# Fitting a helical minibinder to YhcF

A binding site that mixes charged and nonpolar groups poses a chemical trade-off. Covering nonpolar surface is generally favorable, but any charge or backbone group stripped of water along the way needs a new partner. The site considered here, on the GntR-family DNA-binding transcriptional regulator YhcF from Curtobacterium, presents such a mixture.

Target sequence: MIGSGAPTGADAIAELIRGQIAVGLLAPGARLPSVRQLARDMSVAPGTVAKAFQRLDAEGFVVTRLGSGTRVAERSGALPGAILDTLRRSVEDADRHNVGIEQLHAALDAMWAAEHPTPPE

Starting minibinder, 84 residues: SEFERAYRLLERYEREYPDFDGLSEETADAIEPLVLKLLGLVEERRRRSGGRGSRRERREVRRAERLIDRLFRNAFRYEERRRR

All structures and binding outcomes here are predictions, with no measured affinities behind them. Each design makes one edit to the template, meaning the best binder so far.

In the starting model, binder helix 2 carries E32, P33, L36 and L39 across the site, while its E25 forms a salt bridge with target R36. Binder helix 3 adds the aromatic side chains F72, F76 and Y78.

## Design 1: D29W

With D29W, predicted affinity decreases. Binder D29, in helix 2, only grazes target S34 and R36, and the tryptophan variant cannot be placed reliably on the target. A bulky, neutral ring probably suits this polar spot less well than a small acid near an arginine.

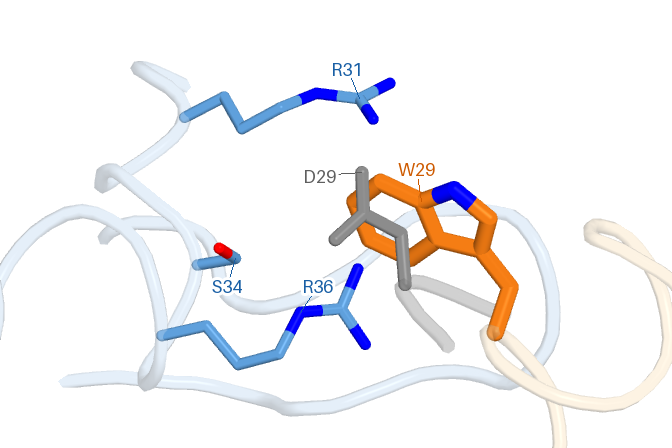
D29W beside target R31, S34 and R36, with the old side chain in gray, the new one in orange and target residues in blue. The close-ups each come from a single predicted structure, whose polar contacts are dashed; the text follows the consensus of the predictions, so the two can differ.

## Design 2: A30E

The A30E variant is expected to be a weaker binder. Binder A30, in helix 2, lies at the fringe of the interface, brushing target loop residues L66 and G67. With glutamate, the model finds no convincing bound arrangement. Such light starting contacts do not explain the loss.

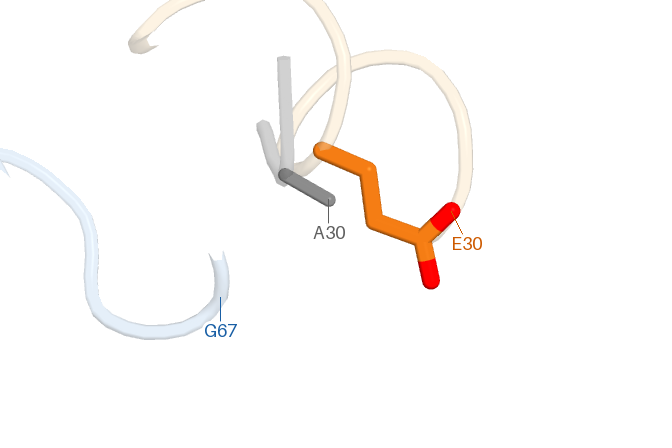
A30E near target G67.

## Design 3: L36W

L36W makes the design less likely to bind, by the model. Binder L36 projects from helix 2 onto target A50, F53 and T64, a largely nonpolar patch. Tryptophan is also hydrophobic, yet it yields no dependable complex. Its rigid double ring is probably too large for the space that leucine fills.

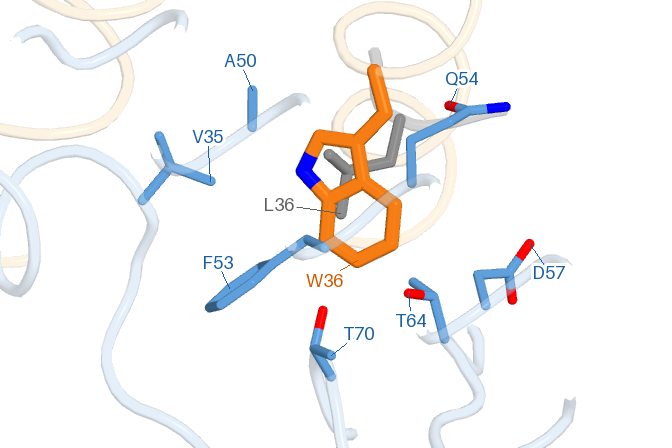
L36W among target V35, A50, F53, Q54 and T64.

## Design 4: L34F

Predicted affinity falls with L34F. Binder L34, in helix 2, makes only glancing contact with target L66, and the placement of the phenylalanine variant is uncertain. The contacts offer no clear cause, although an aromatic ring may be harder to accommodate beside this target loop.

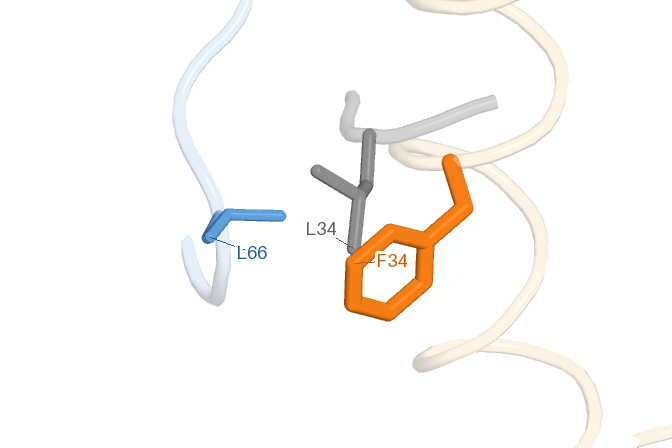
L34F next to target L66.

## Design 5: E32Y

E32Y gives what is expected to be a weaker binder. Binder E32, in helix 2, rests against target S34 and V35 and hydrogen-bonds to the V35 backbone. No trustworthy complex emerges with tyrosine. A carboxylate is a good partner for exposed backbone NH groups, and a large phenol probably cannot reproduce that geometry.

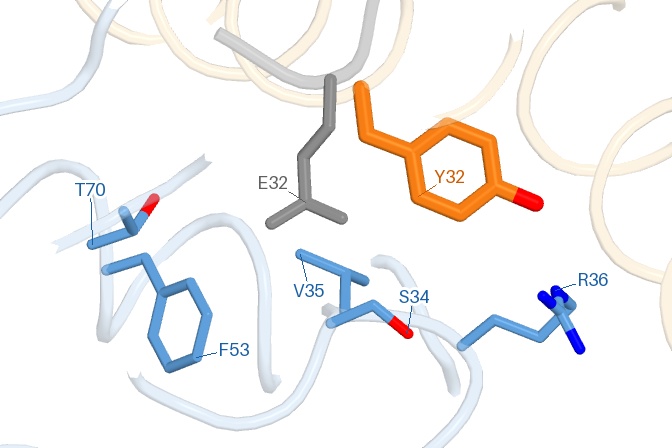
E32Y overlaid on the template's pose, with target S34, V35, R36, F53 and T70.

## Design 6: P33A

With P33A, predicted affinity increases greatly. Binder P33, in helix 2, lies against target T64, R65, L66 and G69, whereas alanine keeps only the L66 contact. Next door, binder E32 gains a backbone hydrogen bond, a salt bridge and packing with target R36. Binder E25 loses its packing against that arginine, as does binder L39 against target K51.

Proline lacks the backbone NH needed for regular helical hydrogen bonding, while alanine favors helices. A plausible inference is that helix 2 relaxes and presents E32 better, which outweighs the lost contacts. P33A is carried forward in the new template.

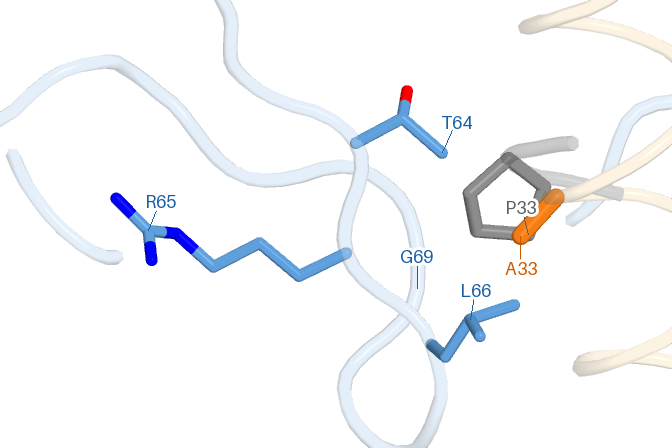
P33A against target T64, R65, L66 and G69.

## Design 7: A30E

On the template containing A33, A30E leaves predicted affinity essentially unchanged. Binder A30 skims target L66, and glutamate skims L66 and G67 without adding a substantial interaction. The same edit is unfavorable in the starting design, so its effect depends on the surrounding sequence. The template keeps A30.

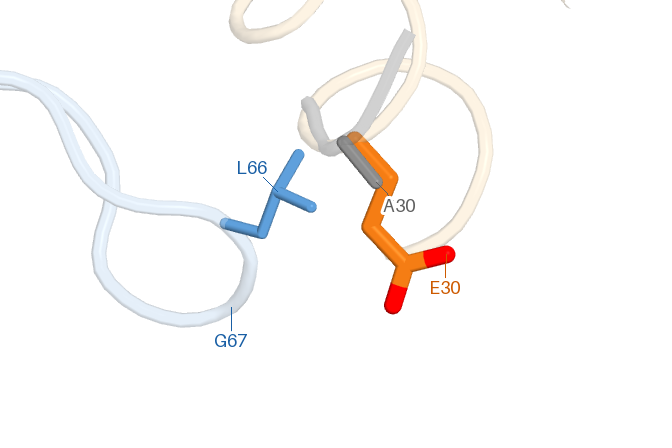
A30E beside target L66 and G67.

## Design 8: D29Q

The D29Q variant is far less likely to bind, by the model. In the current template, binder D29 forms salt bridges with target R31 and R36. Glutamine can make hydrogen bonds but has no negative charge to offer these arginines, which may be why the variant has no well-defined binding mode.

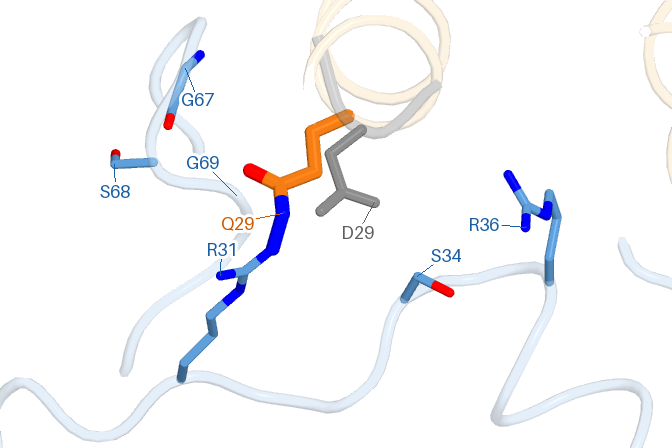
D29Q with target R31, S34, R36 and the stretch from G67 to G69.

## Design 9: A75R

A75R sharply decreases predicted affinity. Binder A75, in helix 3, sits against target R36, and the model cannot settle on a complex once it is replaced. Arginine brings both bulk and positive charge toward a target arginine, so crowding, repulsion or both could be responsible.

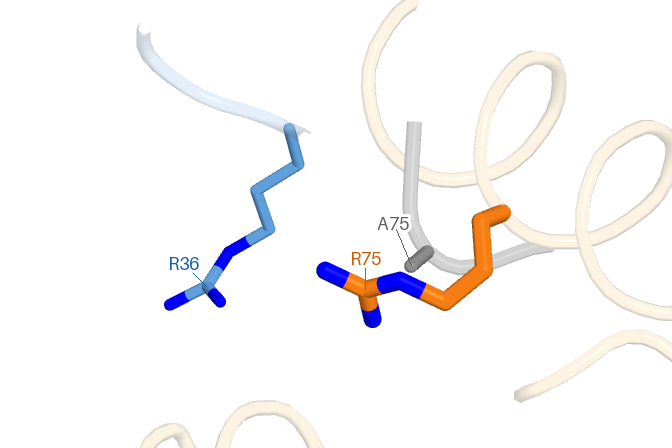
A75R next to target R36.

## Design 10: E32Q

With E32Q, the design is expected to be a much weaker binder. Binder E32 nestles against target V35 and R36, hydrogen-bonds to their backbones and pairs with the R36 charge. Glutamine has nearly the same shape, yet gives no reliable bound structure. This points to a need for the carboxylate itself, consistent with the tyrosine result.

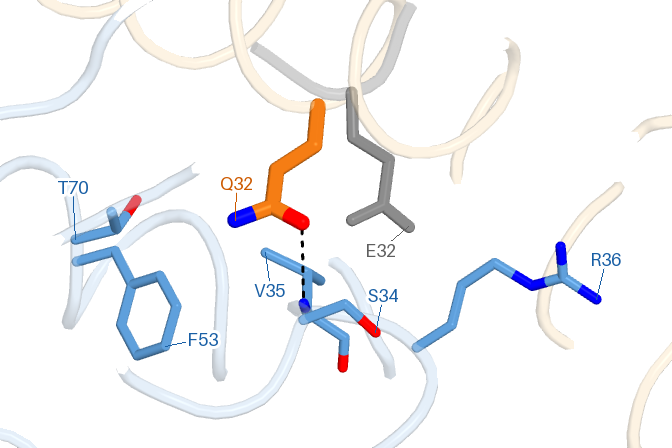
E32Q among target S34, V35, R36, F53 and T70.

## Design 11: D29E

Predicted affinity drops steeply with D29E. Glutamate retains the charge that binder D29 presents to target R31 and R36, but the variant cannot be positioned with confidence. The extra methylene probably displaces the carboxylate. Taken with tryptophan and glutamine, this suggests that the position needs both negative charge and short reach.

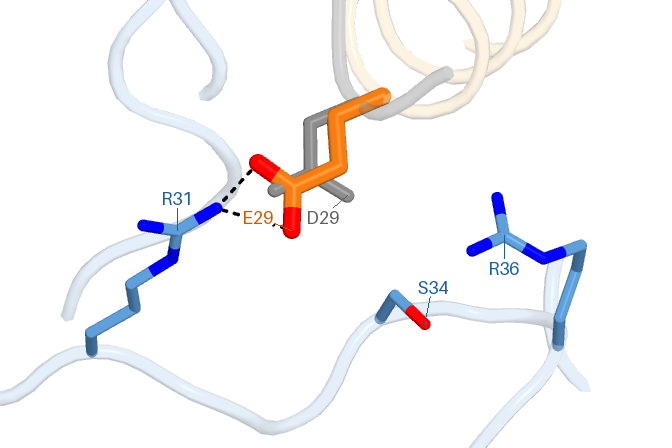
D29E near target R31, S34 and R36.

## Design 12: E25D

By the model, E25D makes binding much less likely. Binder E25, in helix 2, lightly touches target R36 and Q37, and aspartate retains only a faint R36 contact. Meanwhile, binder E32 gains packing against target S34 and loses it against R36. That shift may matter, but these modest changes do not readily explain so large an effect.

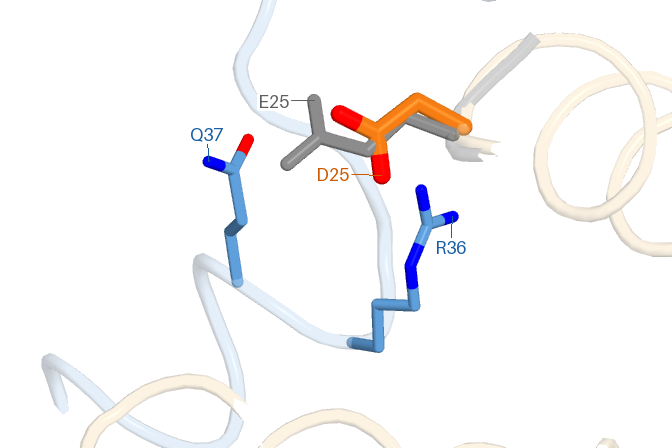
E25D beside target R36 and Q37.

## Design 13: L39N

L39N is expected to produce a far weaker binder. Binder L39, in helix 2, covers A50 and Q54 on a target helix. With asparagine, the bound arrangement is left unresolved. A shorter, polar amide is presumably a poor cover for the alanine methyl group and costs more to remove from water.

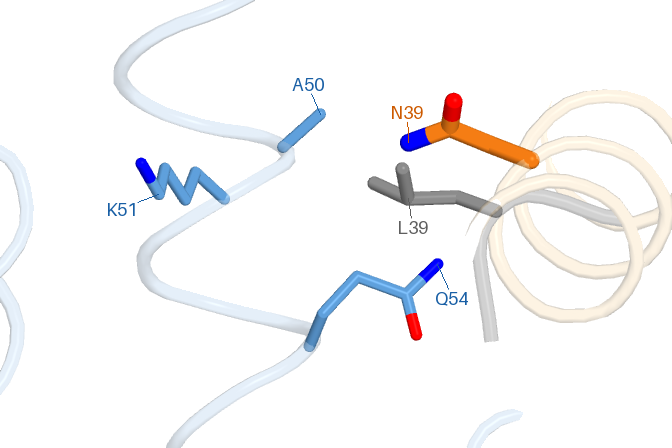
L39N facing target A50, K51 and Q54.

## Design 14: L36T

L36T brings a large decrease in predicted affinity. Binder L36 fits against target V35, A50, F53 and T64, whereas threonine only just reaches V35, A50 and Q54. Elsewhere, binder L39 trades target Q54 for K51, and binder F72 gains contact with target G47.

Threonine probably underfills the patch, and it is also more polar and less favorable in a helix. Together, the threonine and tryptophan variants suggest that a medium-sized hydrophobic residue fits best.

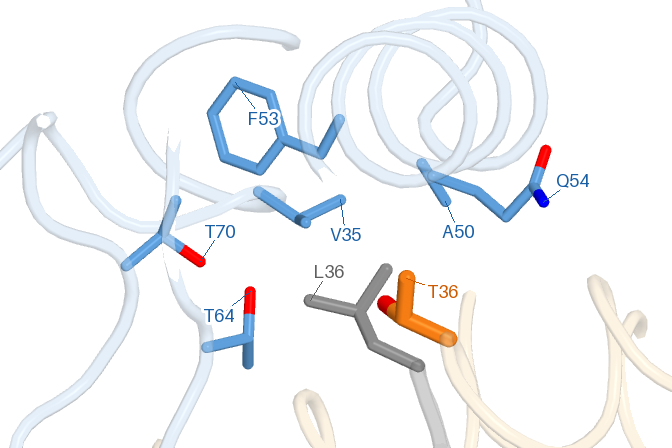
L36T among target V35, A50, F53, Q54 and T64.

## Design 15: E25L

The E25L variant is less likely to bind, by the model. Leucine keeps a marginal contact with target R36 but none with Q37, and binder L34 no longer rests on target L66. Losing a negative charge near the arginine may weaken longer-range attraction. Charge cannot be the whole explanation at this position, because aspartate keeps it and fares worse.

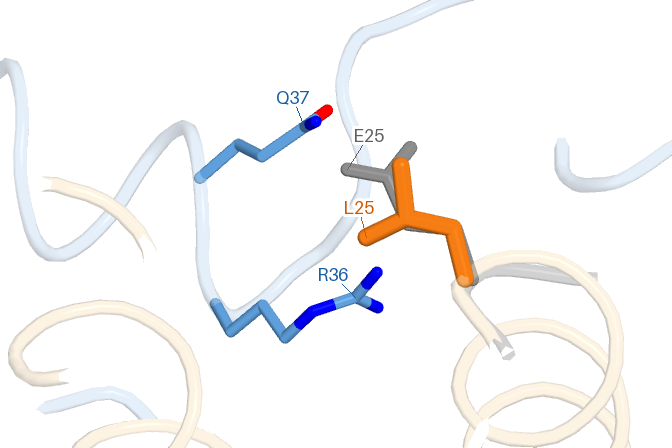
E25L near target R36 and Q37.

## Design 16: F72L

With F72L, the design is expected to be a stronger binder. Binder F72, in helix 3, contacts target V35, P46 and A50. Leucine keeps P46 and A50 but gives up V35, and the contact between binder L34 and target L66 is also lost.

The contacts alone do not explain the gain. Leucine may sit more comfortably against these small target residues while preserving nonpolar coverage. F72L joins P33A in the template.

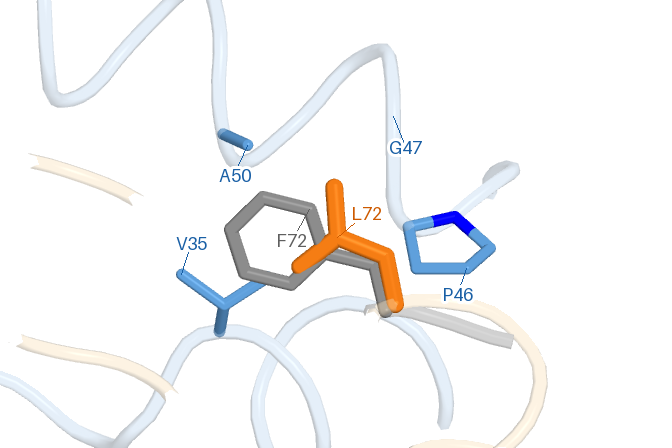
F72L against target V35, P46, G47 and A50.

## Design 17: L72E

Predicted affinity decreases greatly with L72E. Binder L72 lies on target P46 and A50, and the glutamate variant has no credible modelled complex. Neither target side chain can compensate for a buried charge, so the likely cost is pulling a carboxylate out of water while losing hydrophobic packing. The template keeps L72.

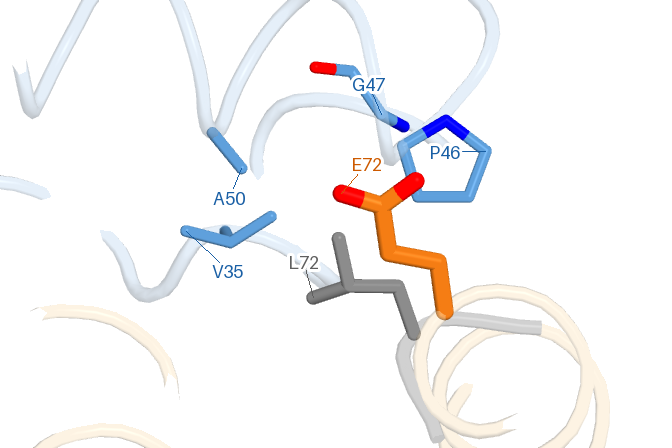
L72E overlaid on the template's pose, with target V35, P46, G47 and A50.

## The design with P33A+F72L

The best design overall carries P33A+F72L. It is expected to be a much stronger binder than the start, and its interface is modelled with confidence.

Final sequence: SEFERAYRLLERYEREYPDFDGLSEETADAIEALVLKLLGLVEERRRRSGGRGSRRERREVRRAERLIDRLLRNAFRYEERRRR

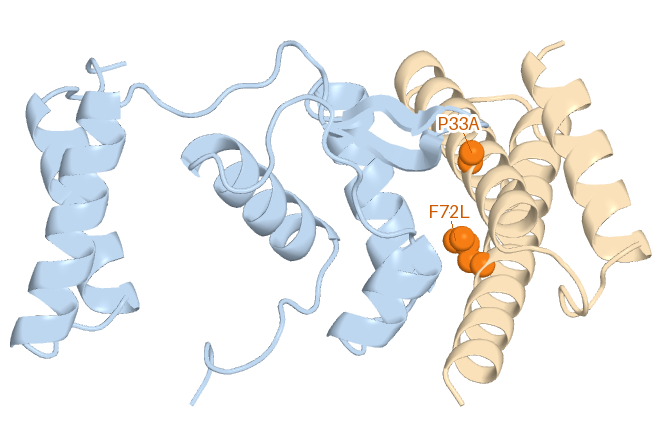
The whole final complex, with the target in pale blue, the binder in pale orange and the side chains changed by P33A+F72L as orange spheres.

## What this target wants from a binder

The predictions favor precisely placed acids on binder helix 2. A short aspartate at position 29 bridges target R31 and R36, while glutamate at 32 engages the backbone of target V35 and R36 as well as the R36 charge. Beside them, alanine at binder position 33 is strongly preferred to proline. Glutamate is also preferred at binder position 25, although its light contacts leave the reason unclear.

For the nonpolar surface around target V35, P46, A50 and F53, the predictions favor leucines at binder positions 36, 39 and 72. A small alanine suits binder position 75, against target R36. Binder F76, Y78, E79 and R83 extend the modelled interface, with salt bridges from E79 to target R36 and from R83 to target D41, but no edit tests these positions.

By the model, the changes to avoid are neutralizing or resizing the binder's acids at 25, 29 and 32, replacing its interface leucines with polar residues, placing arginine at 75, and introducing large aromatics at 29, 32, 34 or 36.